# Nanobody designs against a VRR-NUC domain-containing protein

An aspartate on a helix, flanked by a lysine and an asparagine, marked one side of this site on a VRR-NUC domain-containing protein from Candidatus Colwellbacteria. The binder was a 113-residue nanobody. All structures and outcomes here were computed, and no affinity was measured.

Target sequence: MNVQDTRSPVGYMDEKFFAHPLEKRMAVMLDRKGIGYRYRVPVHVIRDGEERETEIDFILFSPIYVRGYGLVKYIEMKNKMSKSARQQQVLLKDNGYVTLIVTAKLMEVFEKNGFLERRKVPTPVAD

Starting nanobody: QVQLVESGGGLVQPGRSLRLSCAASGYTLWLHAVAWYRQAPGKQRELVASILFGGRTGYADSVKGRFTISRDNGKNTVYLQMNSLKPEDTAVYYCNVGVRQYWGQGTQVTVSS

Modelled complex:
């Protein structure tokens, strides 16, 4: 249950600079719902046999069920879908970061129609 | 939790081969990037070989053509076949999952006459 100490959010969003208005809208929505996250998180990936550093806009402390998209932990904000956004998503997925890309259009859908899905309680799976 | 156990290291003469294994529990290896790193005394840890979610592999220039990374999804294990070993390959080899996230304890490879 314990959150990662060294990667906990620094401060609260009222004091944080958000690089893009769409990212601020997401942060507001997460805060209203009591969902903890880290913002603009450096991560390491491997591309073409070389280690590289890149960034994920939001990494949630725990995965949540997002309406229409299932279990989500990693979120990327883009004004619209593009080839570079899809390429970044593939790179991240190859490295184990399955991201949900939230475009401006999808953000409007979440704000109007709801973001969270009712949580399903799975049957415990023996590890 | 995630546990990674490396094995297969040892002392060998130059030109010989070794096969390293990285077995995981509590984690499904093929869903993530898995890599071998090595660290020689007094040097920084370096990426040696990687295998990504889709099976794409990558190698450091110093080992390309000599080392082969592979995986067995049924055994949840990743391998490093090291051929034509050189004294410069002497290091502790580490299995890594999730790029710097989870590390094994390492296995020593020593290549010496």
């Amino acid at each position: 249950m314990n959150v990662q100490d060294t990667r906990s959010p620094v401060g609260y969003m009222d004091e944080k600079f958000f690089a893009h208005p769409l990212e601020k809208r997401m942060a507001v929505m997460l805060d209203r719902k009591g969902i903890g996250y880290r913002y603009r998180v450096p991560v390491h990936v491997i591309r073409d046999g070389e280690e590289r550093e890149t960034e994920i806009d939001f990494i949630l402390f725990s995965p949540i069920y997002v309406r229409g998209y299932g279990l989500v932990k990693y979120i990327e904000m883009k004004n619209k879908m593009s080839k570079s956004a899809r390429q970044q998503q593939v790179l991240l997925k190859d490295n184990g970061y399955v991201t949900l890309i939230v475009t401006a259009k999808l953000m409007e859908v979440f704000e109007k129609n709801g973001f969270l899905e009712r949580r399903k309680v799975p049957t415990p799976v023996a590890d | 939790q995630v546990q990674l156990v490396e094995s297969g290291g040892g002392l060998v003469q130059p030109g010989r081969s070794l096969r390293l294994s990285c077995a995981a529990s509590g984690y499904t290896l093929w869903l993530h990037a898995v890599a071998w790193y090595r660290q020689a005394p007094g040097k920084q840890r370096e990426l040696v070989a990687s295998i990504l979610f889709g099976g794409r592999t990558g190698y450091a220039d110093s080992v390309k053509g000599r080392f082969t990374i592979s995986r067995d999804n049924g055994k949840n294990t990743v391998y490093l076949q090291m051929n034509s070993l050189k004294p410069e390959d002497t290091a502790v080899y580490y299995c890594n999952v999730g790029v710097r996230q989870y590390w094994g304890q390492g296995t020593q490879v020593t290549v010496s006459s």

Residues are numbered sequentially along each chain, without an antibody numbering scheme.

At the start, the binder's CDR2 lay against that aspartate, Asp94, through Leu52 and Phe53. The target's strands supplied the other side of the site: Ile46 met binder Leu47, Ser50, Leu52 and Val99, while Glu51 formed a hydrogen bond with binder Tyr37 and a salt bridge with binder Arg100. All mutations below were in the binder.

## Design 1

Predicted affinity for the target after mutating leucine 52 to threonine and valine 99 to alanine was greatly reduced. Leu52 in CDR2 had rested against target Ile46 and Asp94, and Val99 in CDR3 against His44, Val45, Ile46 and Glu51. No reliable complex emerged, perhaps because both mutations removed nonpolar surface from around Ile46.

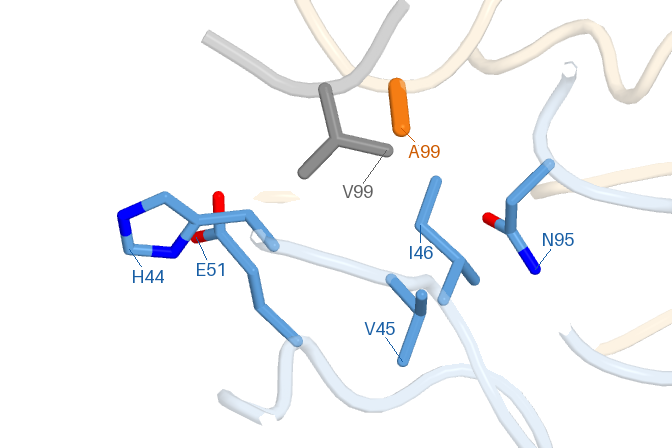
Valine 99 to alanine near target His44, Val45, Ile46 and Glu51, with the old side chain gray, the new one orange and target residues blue. Here and below, any dashes link polar atoms that lie close in one sampled model; the text follows the consensus of the predictions, so the two can differ.

## Design 2

Leucine 52 to threonine, valine 99 to alanine and arginine 100 to isoleucine together strongly disfavored predicted binding relative to the start. Isoleucine could supply neither the arginine's salt bridge to target Glu51 nor its hydrogen bond to His44. The binder again could not be placed reliably, but the other two mutations had already done that alone.

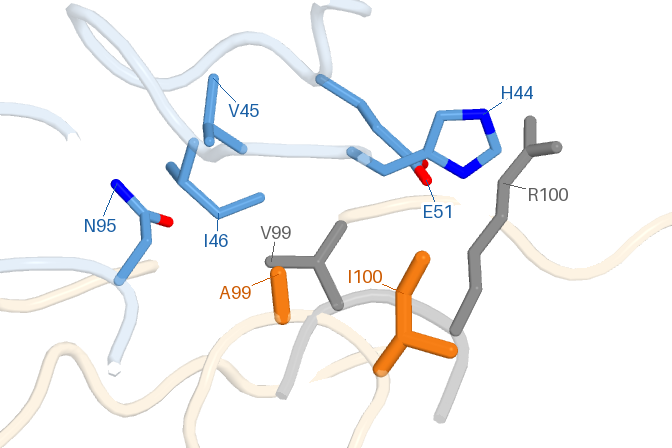
Valine 99 to alanine and arginine 100 to isoleucine near target His44, Ile46 and Glu51.

## Design 3

With leucine 52 to threonine and glycine 54 to serine, the binder was predicted to bind more tightly than the start. Thr52 gave up the leucine's contact with target Ile46 but hydrogen-bonded to Asp94. Where glycine had only grazed Asp94, Ser54 bonded to it through both backbone and side chain. Small hydroxyl-bearing residues suit a carboxylate, which probably explained the gain. This became the best design so far.

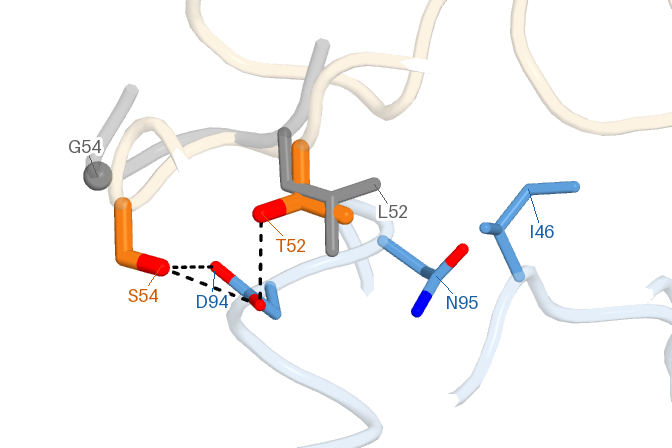
Leucine 52 to threonine and glycine 54 to serine near target Ile46, Asp94 and Asn95.

## Design 4

Expected affinity after leucine 31 to methionine, serine 50 to threonine and valine 99 to glutamate fell far below that of design 3. Binder Leu31 had been peripheral, whereas Ser50 and Val99 both touched target Ile46. The modelled complex was unreliable. A new negative charge in a partly nonpolar spot near target Glu51 was a plausible, though unisolated, cause.

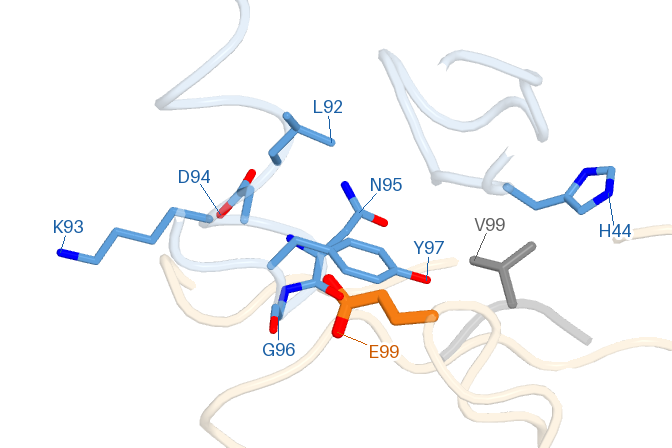
Valine 99 to glutamate, laid onto the earlier design's pose, near target His44, Asp94, Asn95 and Tyr97.

## Design 5

Mutating serine 54 to glycine and arginine 100 to lysine strongly disfavored modelled binding and left no dependable pose. Glycine removed a hydroxyl that had bonded to target Asp94. Lysine kept the charge that had paired with target Glu51, but with shorter reach and different hydrogen-bonding geometry. Either change could have mattered.

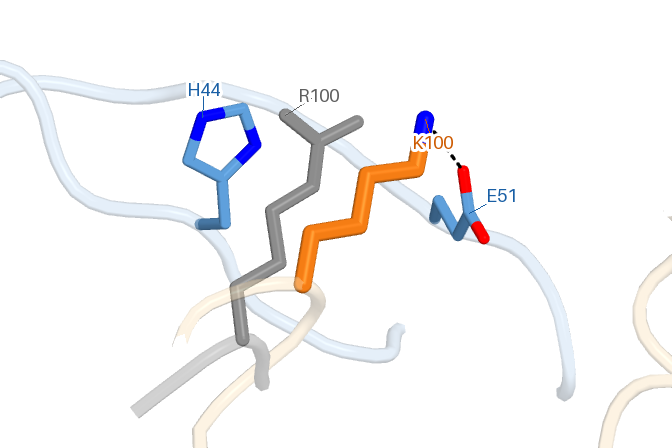
Arginine 100 to lysine near target His44 and Glu51.

## Design 6

Given glycine 98 to asparagine and valine 99 to tyrosine, the binder was predicted to hold the target far more loosely than design 3. Gly98 had only brushed target His44 and Tyr97, while Val99 had fitted against the strand carrying Ile46. The larger pair may have crowded CDR3, though no trustworthy pose was available to show it.

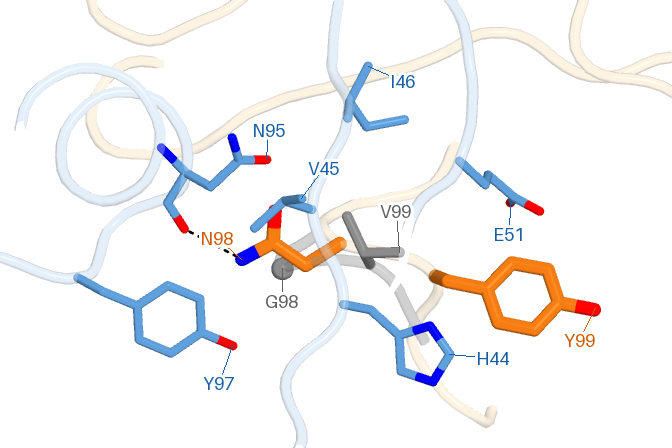
Glycine 98 to asparagine and valine 99 to tyrosine near target His44, Ile46, Glu51 and Tyr97.

## Design 7

Predicted affinity after phenylalanine 53 to valine, glycine 98 to isoleucine and valine 99 to alanine improved on design 3. Ile98 took over Val99's contacts with target His44, Val45 and Ile46, and Ala99 lay against Tyr97, bonding to it through its backbone. Val53 kept the backbone bonds to target Asp94 and touched Asn95 instead of Lys93.

The gain came even though binder Arg100 lost its salt bridge to Glu51 and Gln101 traded its bond to Tyr97 for contact with His44. Alanine at 99 may have worked here, unlike in designs 1 and 2, because its neighbor now covered the strand. All three mutations were carried forward.

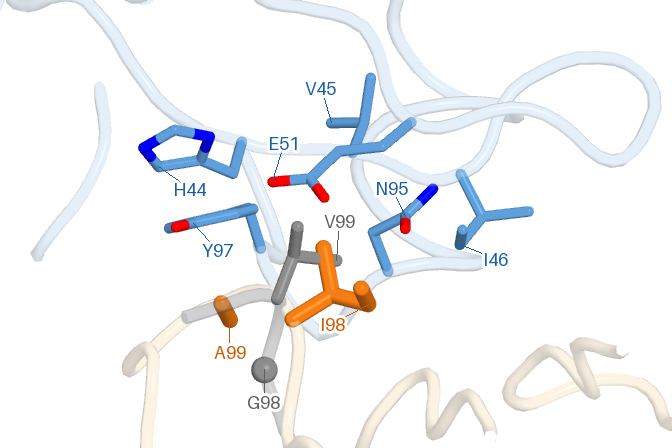
Glycine 98 to isoleucine and valine 99 to alanine near target His44, Val45, Ile46 and Tyr97.

## Design 8

Valine 53 to histidine and glutamine 101 to tyrosine strongly disfavored predicted binding relative to design 7. Tyr101 added a hydrogen bond to target His44, but His53 shifted toward Gly96 and kept only part of the valine's bonding to Asp94. Binder Ser54 changed how it bonded to Asp94, and Ala33 and Leu47 lost contact with target Asn95 and Glu50, respectively. The disturbance may have outweighed the new bonds.

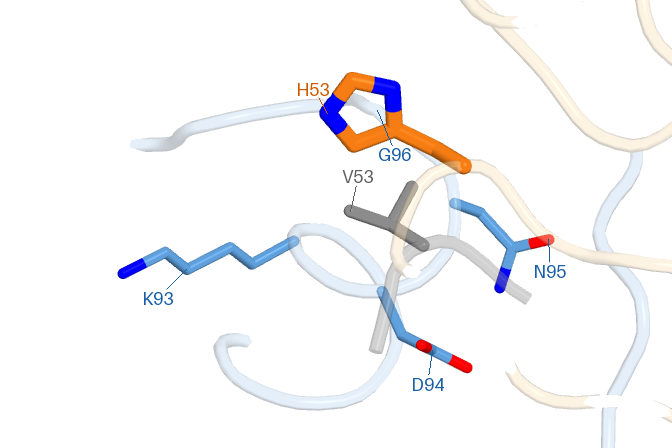
Valine 53 to histidine near target Lys93, Asp94, Asn95 and Gly96.

## Design 9

With alanine 35 to serine and serine 50 to alanine, the binder was expected to bind more loosely. Position 35 made no lasting target contact either way, and Ala50 still touched target Ile46. Binder Gln101 left His44, while Arg100 gained a salt bridge to target Asp127. These contacts did not clearly explain the decline.

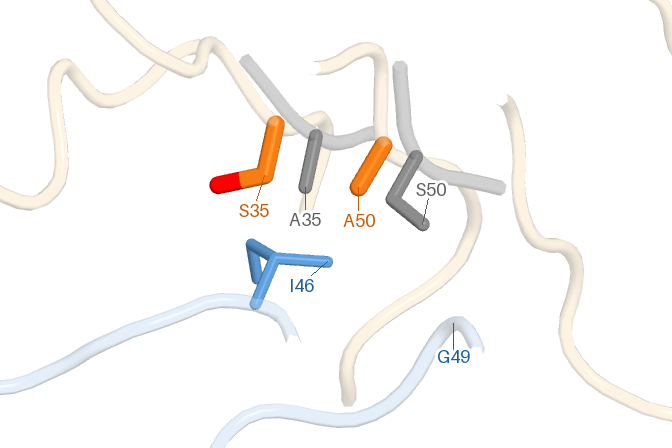
Alanine 35 to serine and serine 50 to alanine, with target Ile46 and Gly49.

## Design 10

Modelled affinity after serine 50 to leucine and glutamine 101 to histidine was greatly reduced, and the binder's placement became uncertain. Ser50 had sat against target Ile46 and Gln101 against His44. Leucine matches isoleucine chemically, but may have needed more room than the serine occupied.

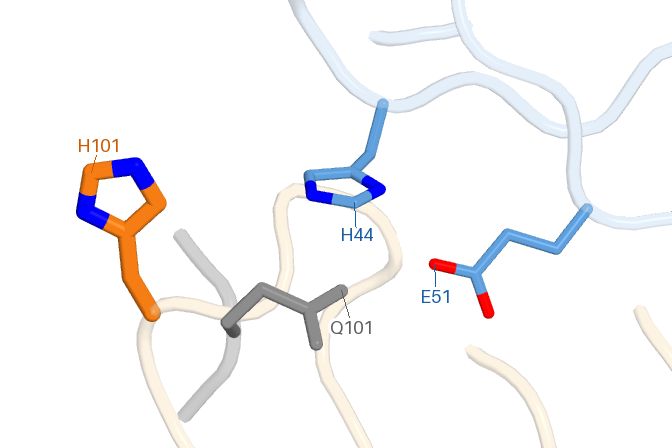
Glutamine 101 to histidine, laid onto the earlier design's pose, near target His44 and Glu51.

## Design 11

Alanine 33 to arginine with serine 54 to valine strongly disfavored predicted binding, yielding no credible complex. Ala33 in CDR1 had nestled against target Ile46 and Asn95, a spot probably too tight for a long, charged side chain. Valine also replaced the hydroxyl at Asp94 with a branched nonpolar group.

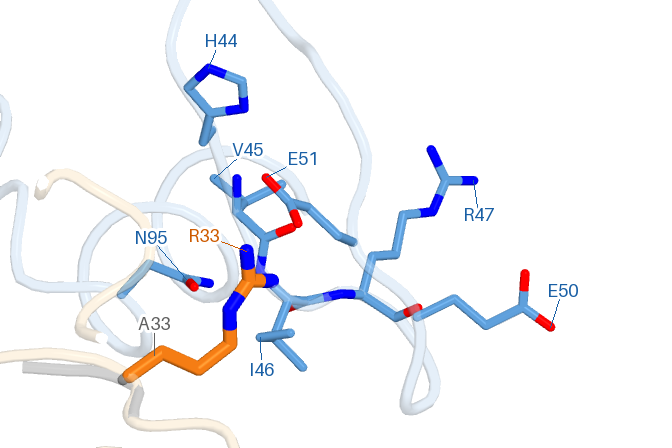
Alanine 33 to arginine, laid onto the earlier design's pose, near target Ile46, Glu51 and Asn95.

## Design 12

Carrying alanine 33 to threonine and serine 54 to asparagine, the binder was predicted to bind far more loosely, with no well-defined pose. Both new residues could hydrogen-bond, but both were larger than those that had met target Ile46, Asn95 and Asp94. Space may have mattered more than polarity.

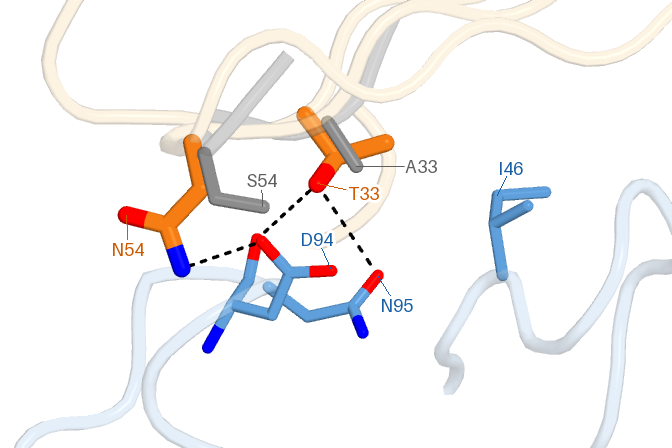
Alanine 33 to threonine and serine 54 to asparagine near target Ile46, Asp94 and Asn95.

## Design 13

Predicted affinity after leucine 31 to methionine and serine 54 to alanine was essentially unchanged. Met31, like leucine, only skimmed target Gly96. Ala54 lost the side-chain bond to Asp94 but kept the backbone one, and binder Arg56 gained a salt bridge to that aspartate. The hydroxyl thus seemed dispensable here, possibly because the arginine compensated. Design 7 remained the best design so far.

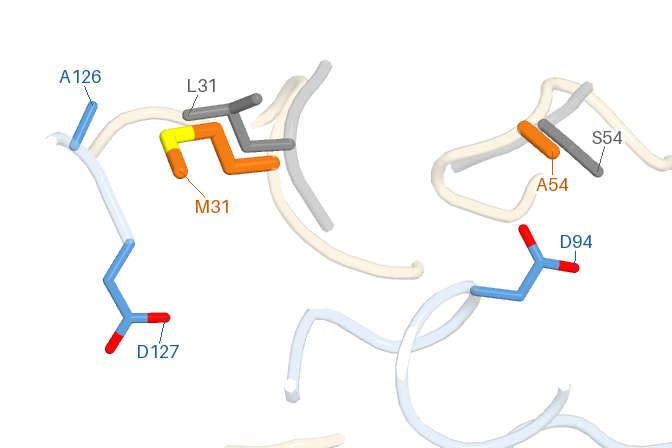
Leucine 31 to methionine and serine 54 to alanine, with target Asp94, Ala126 and Asp127.

## Design 14

Alanine 33 to leucine, serine 54 to lysine and alanine 99 to tyrosine together strongly disfavored computed binding. The small originals had lain against target Ile46 and Asn95, Asp94, and Tyr97, respectively. Lysine could in principle pair with the aspartate, but no reliable complex formed, suggesting too much bulk at one or more positions.

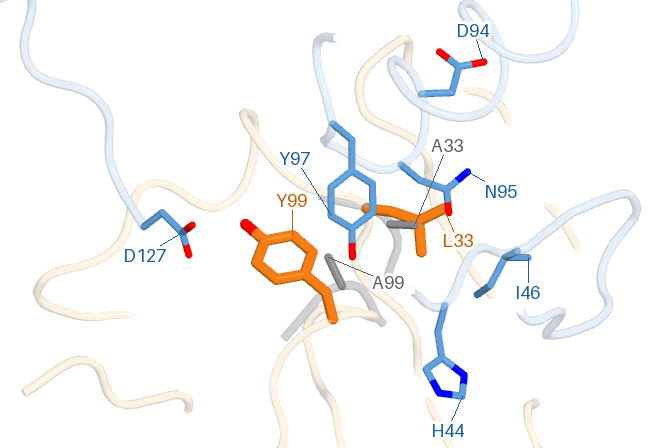
Alanine 33 to leucine and alanine 99 to tyrosine near target His44, Ile46, Asn95 and Tyr97.

## Design 15

With valine 53 to leucine, serine 54 to glutamine and glycine 58 to asparagine, the binder was expected to bind far more loosely, and its pose was unresolved. Val53 and Ser54 had held target Asp94, while Gly58 had only grazed Gly49. Enlarging these CDR2 residues may have prevented the close approach that backbone hydrogen bonds require.

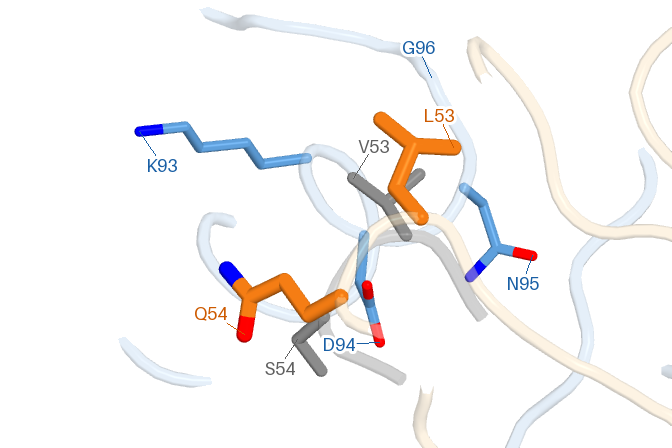
Valine 53 to leucine and serine 54 to glutamine near target Lys93, Asp94, Asn95 and Gly96.

## Design 16

Predicted affinity after leucine 31 to asparagine and histidine 32 to glutamine improved on design 7. Both new CDR1 amides only brushed target Gly96, much as leucine had brushed Gly96 and histidine Asn95. Elsewhere, binder Tyr37 settled against Glu51 and Ala99 against Gly96, while Thr52, Val53 and Ile98 lost contact with Ile46, Asn95 and Val45, respectively. No direct contact explained the gain. This became the best design so far.

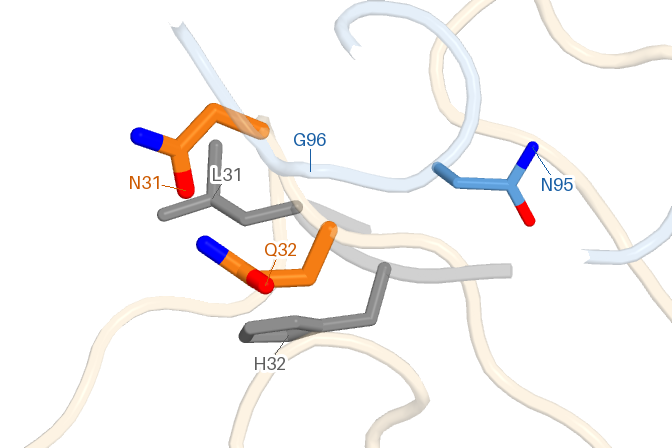
Leucine 31 to asparagine and histidine 32 to glutamine near target Asn95 and Gly96.

## Design 17

Serine 50 to proline and valine 53 to alanine had a roughly neutral influence on predicted binding. Pro50 kept contact with target Ile46 and added Gly49, and binder Thr52 and Ile98 regained Ile46 and Val45. Ala53 preserved the valine's bonds to Asp94, as expected for bonds made by the backbone. Design 16 stayed in place.

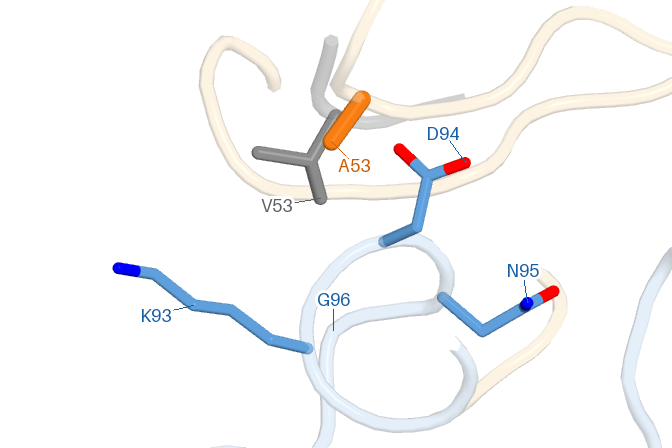
Valine 53 to alanine near target Lys93, Asp94, Asn95 and Gly96.

## Design 18

After tryptophan 30 to lysine and glutamine 101 to tryptophan, the binder was predicted to bind more tightly than design 16. Position 30 had no persistent target contact before or after. Trp101 rested against target His44, which glutamine had by then only grazed. A broad aromatic ring suits a histidine neighbor, although an indirect effect of Lys30 could not be excluded. Both mutations were kept.

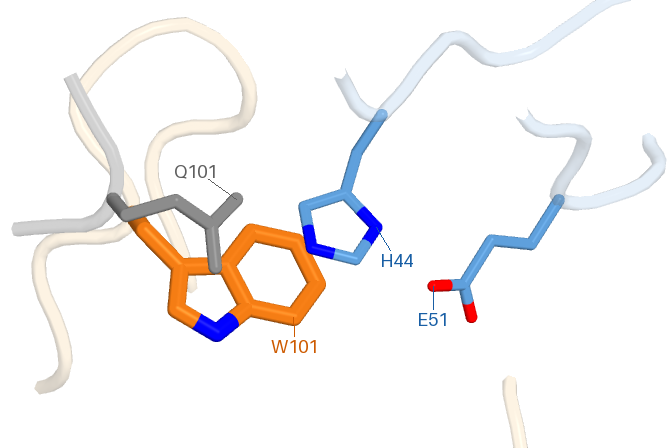
Glutamine 101 to tryptophan near target His44 and Glu51.

## Design 19

Expected affinity after glutamine 32 to asparagine, serine 50 to threonine and threonine 52 to tyrosine was reduced relative to design 18. Asn32 lost the faint contact with target Gly96, and Thr50 still touched Ile46. Tyr52 reached both Ile46 and Asp94 but gave up the threonine's hydrogen bond to the aspartate, a plausible reason for the decline.

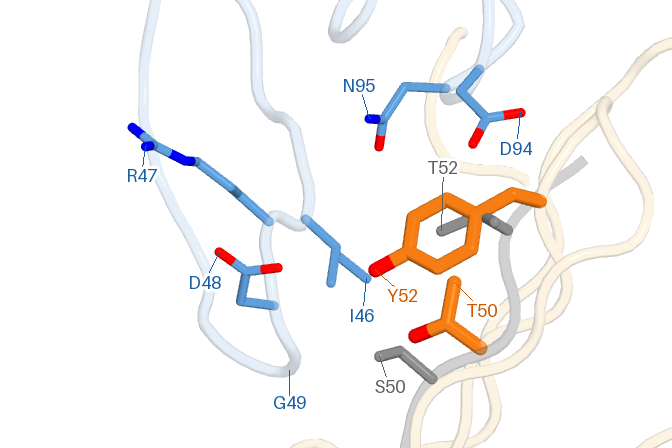
Serine 50 to threonine and threonine 52 to tyrosine near target Ile46, Gly49, Asp94 and Asn95.

## The resulting binder

Design 18 was the best overall, with a confidently modelled interface and far better predicted binding than the start. It combined the mutations of designs 3, 7, 16 and 18.

Final nanobody: QVQLVESGGGLVQPGRSLRLSCAASGYTLKNQAVAWYRQAPGKQRELVASITVSGRTGYADSVKGRFTISRDNGKNTVYLQMNSLKPEDTAVYYCNVIARWYWGQGTQVTVSS

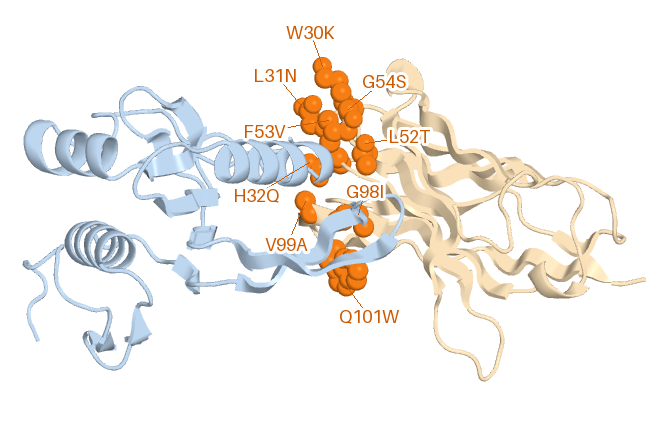
The whole final complex, with the target pale blue, the binder pale orange and side chains that differ from the start as orange spheres.

## What this target wants

At target Asp94, the predictions favored a compact CDR2 rich in hydrogen-bond donors: threonine at binder position 52, valine or alanine at 53, and serine or alanine at 54. Much of this bonding came from the backbone.

At target His44 and Ile46, they favored a branched nonpolar side chain in CDR3, best supplied by Ile98 with a small Ala99 beside it against target Gly96 and Tyr97. Trp101 added aromatic contact with His44, though designs with tyrosine or histidine there, alongside other mutations, fared poorly. Binder Ala33 against Asn95, Ser50 and Leu47 against Ile46, and Tyr37 bonded to Glu51 completed the interface. Arg100 ended up paired with target Asp127, and polar residues at binder positions 30 to 32 accompanied gains with little direct contact.

The predictions disfavored designs with anything larger than alanine at binder position 33 or serine at 54, tyrosine or glutamate at 99, leucine or threonine at 50, or a replacement for Arg100. Because mutations always came in groups, these cautions applied to the combinations tried and did not establish the effect of any one residue.